Q: The target is a phage protein from Actinomycetes.

Target sequence: MTEDQTKRSTPTRWRKMPVEIEAMHYPAEATVHDNAALHRWINDNGGRTEVVRVDGQYAIAIRTLEGDMIATPGDYVIRGVQGEFYPCKPDIFAATYEAVDS

Starting minibinder: MKSKKRREYIEDLIEFAEVFLNLLDRRARSNGLDGLSPEMKEEFKRKVEEIIEEEDDEEEAFEKMRDLYLEFKKRIR

Here is the predicted structure of the unmutated complex.
């Protein structure tokens, strides 16, 4: 098999370096306190949030350089290794992260 | 016991009102203003107090506070 005959781009395989992140859960039944704590954590640590309403439901918009990302109740909010904040669906979070003992 | 729990909820609502004021202030600055005007801050605080006084239901009060925030956000764009 020659290189010329297989010249379309194909994926290569990579392994992500292990890192620890911080996250807060946005509970499905978030109280006033839960909402305040989440907003404070993000805004006090270099992030930016707003409250938005999507299809009649309140949500948290997390501002990124590429636009707003929406955290809805049940999501986790992650502080990435470069200090960026973004939402993560609970099933993806459970599949991706494990708790780190103090 | 019941009144102690209600006071804690009201304290949480007041705490969140401060979060909302900070968010509105940052939005105003992002739009080129010198933050949220003292007049708008006072109006927001007064309306929050009215919501807390008028609503016995914690979830209804919080819903009204979030709607108030959304109204103010539109006024400062």
């Amino acid at each position: 098999m020659t290189e010329d005959q297989t010249k379309r781009s194909t994926p290569t395989r990579w392994r992500k370096m292990p890192v620890e992140i911080e996250a807060m859960h946005y509970p499905a039944e978030a109280t006033v306190h839960d909402n305040a704590a989440l907003h404070r954590w993000i805004n006090d640590n270099g992030g930016r949030t707003e409250v938005v309403r999507v299809d009649g439901q309140y949500a948290i918009a997390i501002r990124t350089l590429e636009g707003d990302m929406i955290a809805t109740p049940g999501d986790y909010v992650i502080r990435g290794v470069q200090g960026e904040f973004y939402p993560c669906k609970p099933d993806i979070f459970a599949a991706t992260y494990e708790a780190v003992d103090s | 016991m019941k009144s102690k729990k209600r006071r804690e909820y009201i304290e949480d609502l007041i705490e969140f009102a401060e979060v909302f004021l900070n968010l509105l202030d940052r939005r105003a600055r992002s739009n080129g203003l010198d933050g949220l005007s003292p007049e708008m801050k006072e109006e927001f605080k007064r309306k929050v107090e009215e919501i807390i006084e008028e609503e016995d239901d914690e979830e209804e009060a919080f819903e009204k506070m979030r709607d108030l925030y959304l109204e103010f956000k539109k006024r400062i764009r």

A: All structures here are computed rather than measured, as is every verdict on whether a swap helps, harms or preserves binding.

Q: Do D12R, F20W and R66A together weaken or strengthen the binder's grip?

A: They weaken it greatly, by prediction. In the binder's first helix, D12 rests against target V32 and F20 against target V51, while R66 in its third helix lies on target Y58. The mutant has no reliable pose, so blame can't be divided. The starting design remains the parent sequence.

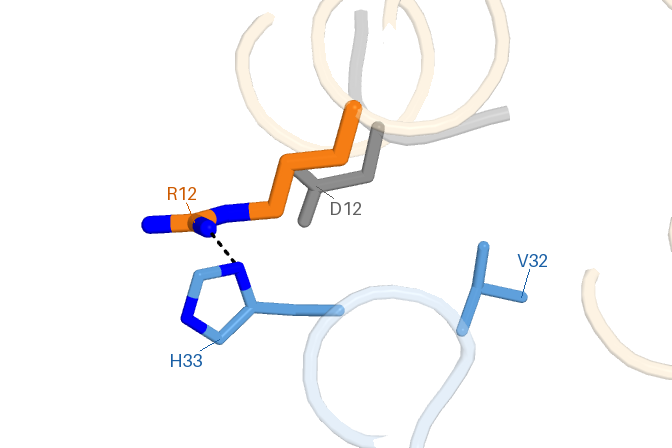
D12R near target V32 and H33, with the old side chain gray, the new one orange and target residues blue. Throughout, dashed lines are the polar contacts of just the one model drawn; only those that persist from model to model count as bonds in the text.

Q: Can a mutant with D12L, F20P and R27Y out-bind the parent sequence?

A: No, it is predicted to fall far short, with no dependable placement. Tyrosine can't reproduce the salt bridge from binder R27 to target E50, and proline tends to break helices. Either could contribute, but neither is tested alone.

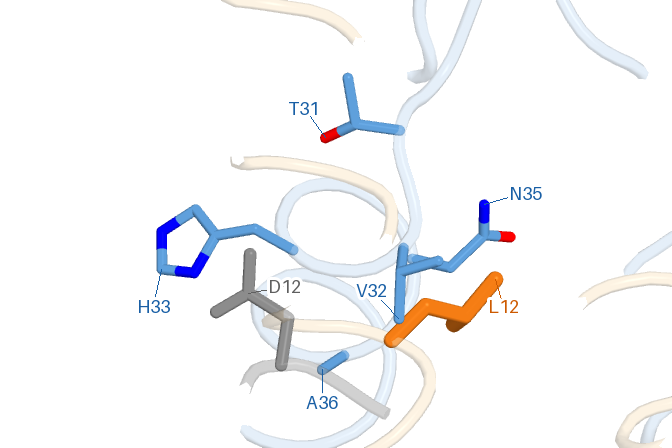
D12L, laid onto the earlier pose, with target T31, V32, H33, N35 and A36.

Q: What's the call on E58D: keep, cut or indifferent?

A: Cut; predicted binding worsens. Neither acid at this third-helix position holds a steady contact with the target, so the contacts don't explain the drop.

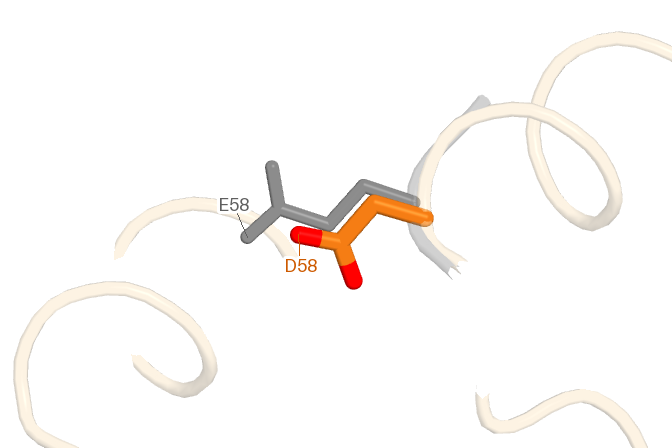
E58D, with no target residue close enough to draw.

Q: Is binding gained or reduced with D12L, E15V and E63M?

A: Sharply reduced in the prediction, which settles on no clear pose. The swaps replace three binder acids: D12 beside target V32, E15 paired with target R40, and E63, which lies against target Y58 and hydrogen-bonds to it through the backbone. Losing the R40 salt bridge is one plausible cost.

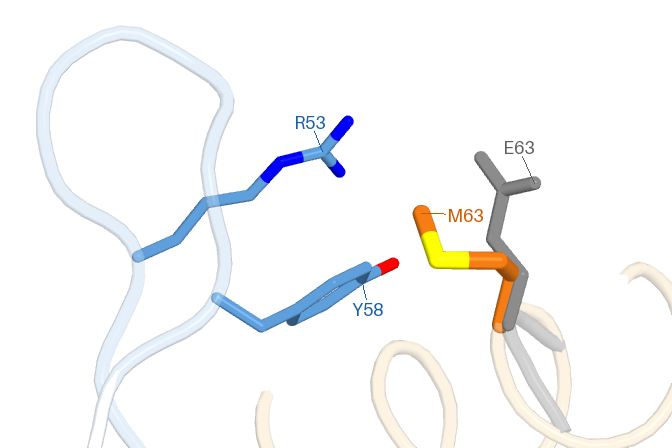
E63M, laid onto the earlier pose, with target R53 and Y58.

Q: How is binding affected by N31K?

A: Positively, according to the model. Neither asparagine nor lysine at this first-helix position steadily touches the target, so any benefit is presumably indirect. The parent sequence now carries N31K.

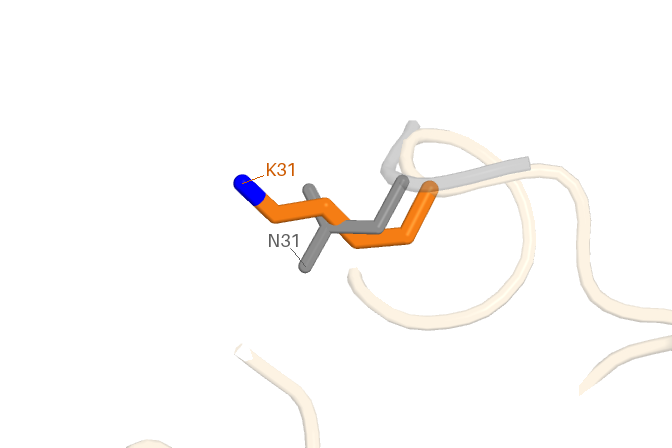
N31K, with no target residue within drawing range.

Q: Does Y69F loosen or tighten the grip?

A: It loosens the predicted grip drastically. Binder Y69, in the third helix, sits against target V51, whereas the phenylalanine mutant can't be placed with confidence. Only a hydroxyl is removed, which suggests that this site needs a polar tip as well as a ring.

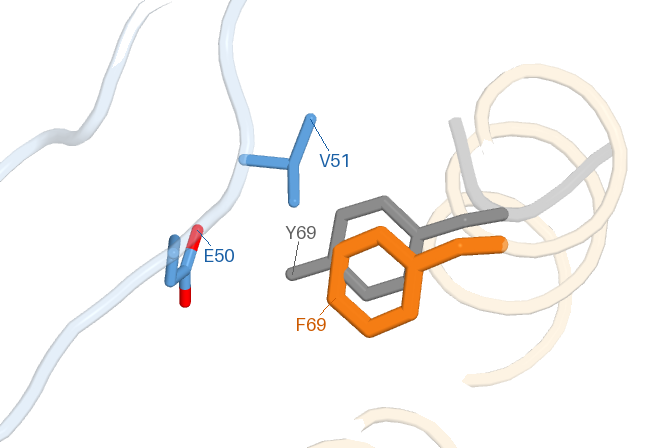
Y69F beside target E50 and V51.

Q: Can E58F, F62W and E63Y together beat the parent sequence?

A: No, computed binding is far weaker and the pose is uncertain. In the current parent sequence, E58 and F62 both touch target V32, F62 also meets target N35, and E63 engages target Y58. Three larger aromatics may crowd this stretch, though no single culprit is isolated.

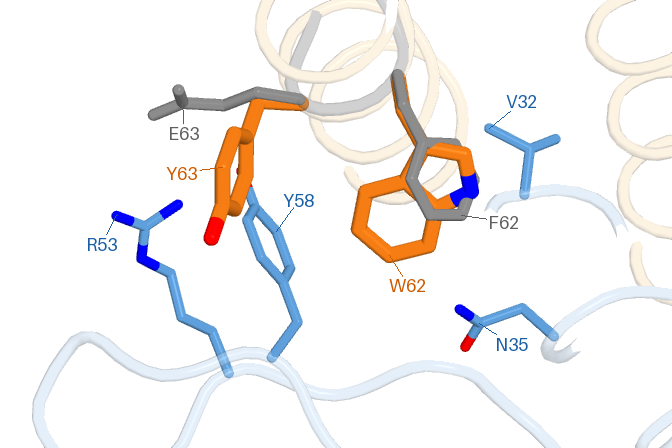
F62W and E63Y, laid onto the earlier pose, with target V32, N35, R53 and Y58.

Q: Keep, cut or indifferent on D12G?

A: Indifferent; predicted binding is about flat. Aspartate leans on target V32, while glycine only grazes V32 and H33. Binder E15 and R27 lose their salt bridges, but new packing, including binder F16 against target V51, may compensate. The aspartate seems dispensable, though the parent sequence retains it.

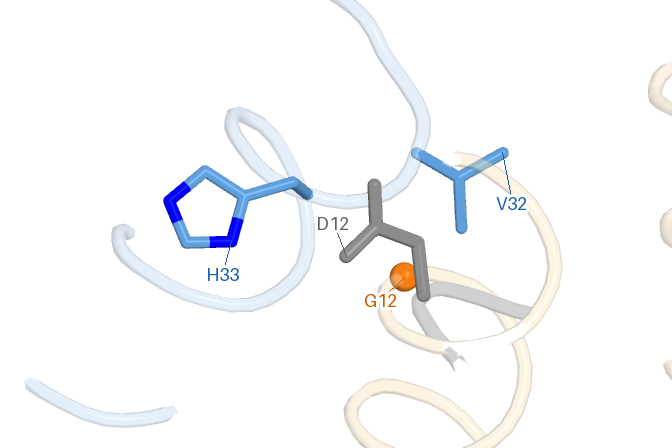
D12G beside target V32 and H33.

Q: Does R27H gain or lose binding?

A: It loses, in the prediction. Binder R27 forms a salt bridge with target E50, despite the like charge of target R63 nearby. Histidine, shorter and mostly neutral, hardly reaches E50, and binder K73 loses its hydrogen bond to the target V51 backbone. A long, positive side chain seems to fit better.

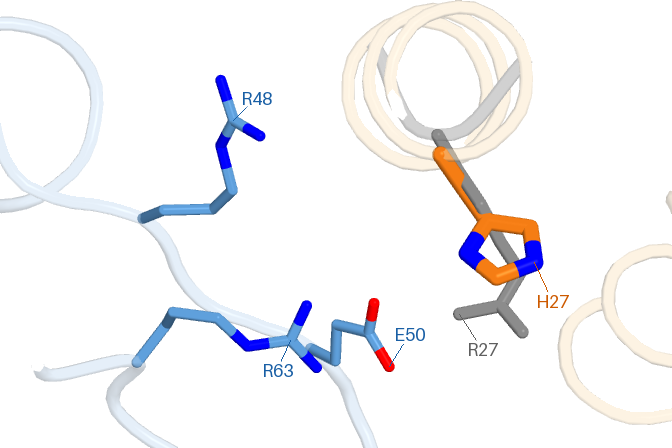
R27H among target R48, E50 and R63.

Q: How do V19A, L23F and R66N affect binding?

A: Negatively, by prediction, and the binder adopts a different pose. V19 lies against target A36 and H39, but alanine only brushes H33 and A36. L23 skims target H39, N43 and T49, whereas phenylalanine settles against H33, A36, A37 and R40. Binder position 66 trades target Y58 for a hydrogen bond to the target T49 backbone. These new contacts apparently don't repay what is lost.

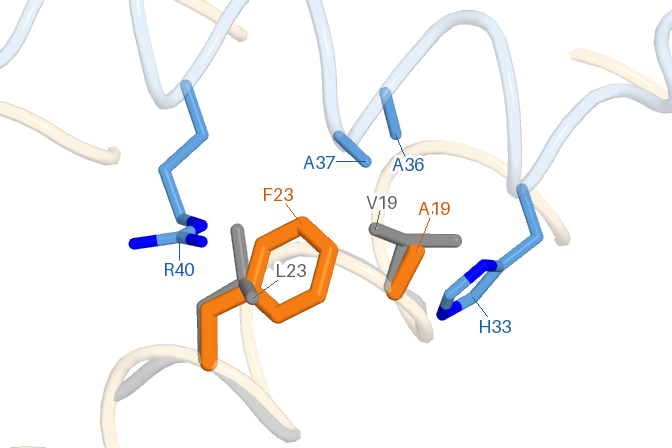
L23F and V19A, with the old binder laid onto the new pose, near target H33, A36, A37 and R40.

Q: Does E58I strengthen the hold or weaken it?

A: It weakens the modelled hold. Isoleucine touches target V32 just as glutamate does, and binder R26 adds packing against target N43. The contacts don't account for the loss, but a greasier side chain beside V32 is no automatic gain.

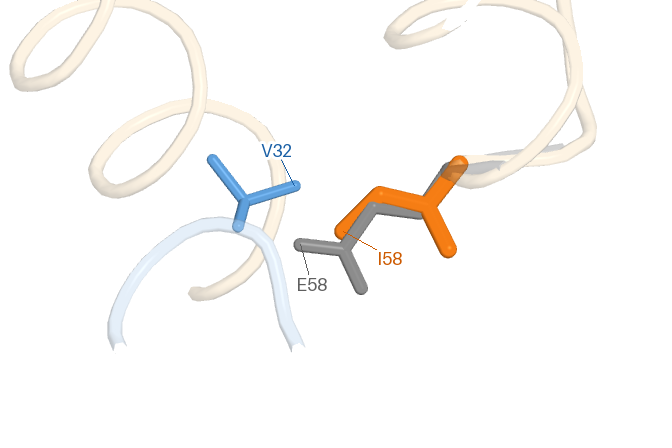
E58I next to target V32.

Q: Can R26Y, F62L and R66F out-bind the parent sequence?

A: No, the prediction is roughly a tie. Binder Y26 stays against target R48 but lacks arginine's hydrogen bond to target N43. L62 leaves target V32 and N35 for Y58, and F66 extends from target Y58 across V51 and R53. Meanwhile binder L13 and E63 lose their contacts. Gains and losses seem to cancel, and the parent sequence stands.

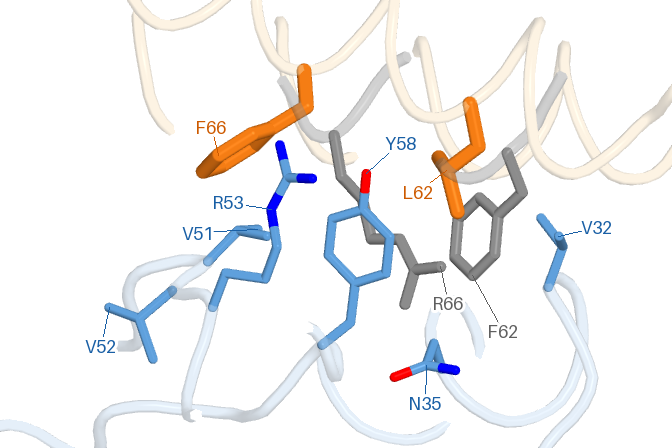
R66F and F62L with target V32, N35, V51, V52, R53 and Y58.

Q: What's your call on R27N, R66V and Y69K?

A: Cut; predicted binding collapses, leaving no trustworthy pose. The replaced binder residues contact target E50, Y58 and V51, respectively. Changing R27 or Y69 alone is already costly, so both are suspects.

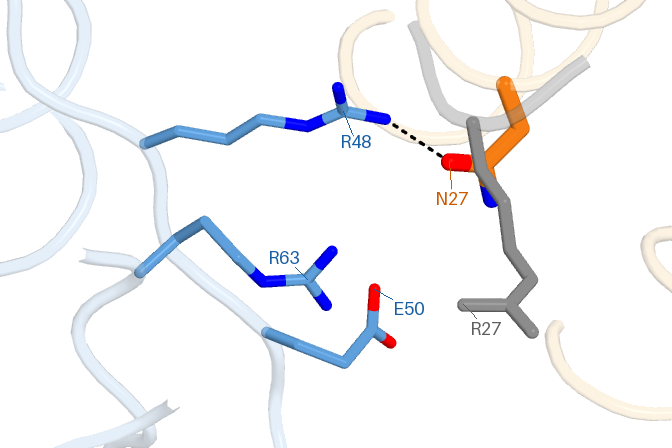
R27N near target R48, E50 and R63.

Q: Is binding gained or reduced with E8Y, R26N and S30D?

A: Gained, as computed. Binder N26 still lies against target R48, without arginine's like charge. Where S30 just grazes R48, D30 forms a salt bridge with target R63. Binder position 8 has no steady contact either way, and Y69 gains a hydrogen bond to the target V51 backbone. Better charge matching at this arginine-rich patch is a plausible reason, though no swap is isolated. All three join the parent sequence.

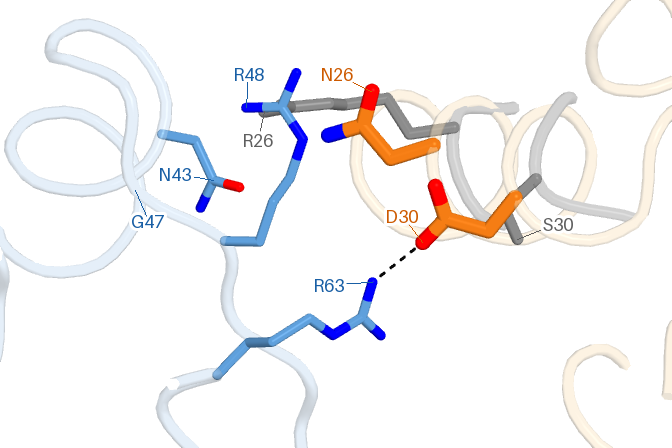
R26N and S30D with target N43, G47, R48 and R63.

Q: How is binding affected by L23I, F62Y and Y69R?

A: Very negatively in the model, and the pose shifts. Binder I23 skims fewer residues than leucine does, and Y62 abandons target V32 and N35 for V51, R53 and Y58. R69 pairs with target E50 but gives up tyrosine's packing and hydrogen bond at V51. Binder L13 and F16 also lose contacts on the target helix, so the shift may be part of the cost.

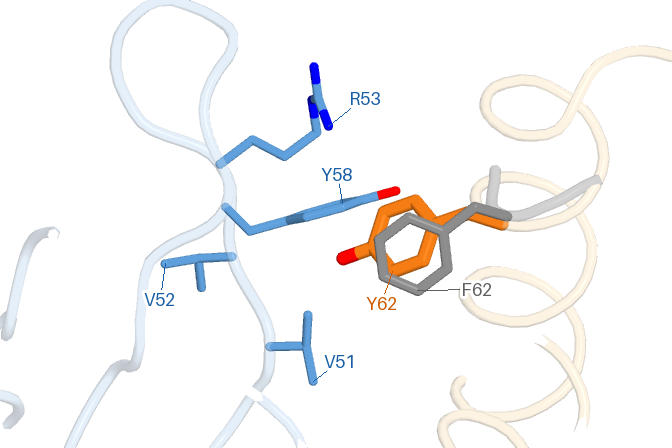
F62Y, with the old binder laid onto the new pose, near target V51, V52, R53 and Y58.

Q: Do R66L, D67E and Y69R tighten or loosen the grip?

A: They loosen it greatly, by prediction. Binder position 66 moves from target Y58 to V51, and R69 again exchanges V51 for a salt bridge with target E50. D67 bridges to target R53 and hydrogen-bonds to target Y58, but the longer glutamate holds neither. The link from binder D30 to target R63 also goes. Preserving a charge need not preserve its contacts.

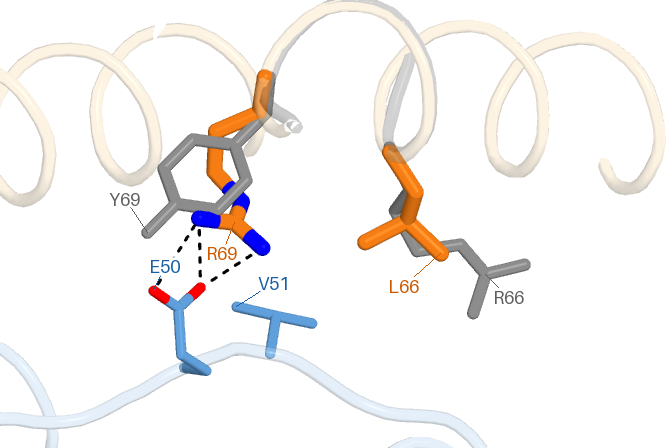
Y69R and R66L, with the old binder laid onto the new pose, beside target E50 and V51.

Q: Can F16M, E58D and E63D out-bind the parent sequence?

A: Yes, they are predicted to. Binder M16 keeps phenylalanine's contacts with target V32, N35 and A36, and binder L23 takes over at target H39. D63 preserves the interactions with target Y58, while D58 lets go of V32 and binder F20 leaves target V51. Flexible methionine may fit the target helix better, but the credit can't be assigned. E58D hurts when tried alone in the starting design, so it may be a passenger or depend on context. All three carry forward.

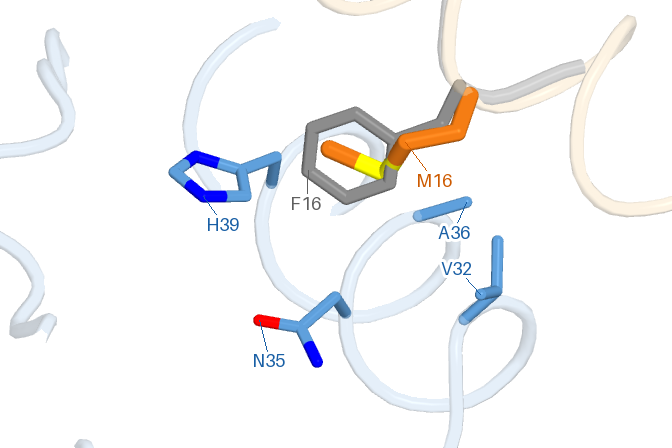
F16M against target V32, N35, A36 and H39.

Q: Which design is best overall?

A: That last mutant, carrying E8Y, F16M, R26N, S30D, N31K, E58D and E63D. Its predicted binding is far better than the starting design's, and its modelled interface is confident.

Final sequence: MKSKKRRYYIEDLIEMAEVFLNLLDNRARDKGLDGLSPEMKEEFKRKVEEIIEEEDDDEEAFDKMRDLYLEFKKRIR

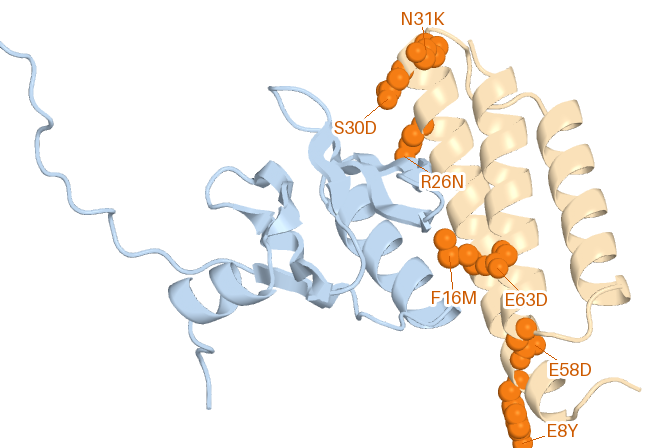
The final complex, with the target pale blue, the binder pale orange and side chains that differ from the start as orange spheres.

Q: What does this target want from a binder?

A: The predictions favor largely nonpolar cover for the target helix around V32, N35, A36 and H39, supplied by binder Y9, L13, M16, V19, L23 and F62. Binder E15 and E18 add salt bridges to target R40.

Along the target's strands, they favor matched charges and hydrogen bonds. Binder R27 and K73 pair with target E50, D30 with target R63, and D67 with target R53. Neutral N26 lies against target R48 and hydrogen-bonds to target N43, while binder D63, R66 and D67 surround target Y58. Tyrosine at binder position 69 has the clearest support: it contacts target V51 and bonds to its backbone, and every mutant replacing it fares far worse.

The predictions argue against removing that hydroxyl or putting histidine at binder position 27. Less certainly, since these swaps come in groups, they discourage proline in the first helix, lengthening D67, and loading binder positions 58, 62 and 63 with larger aromatics all at once.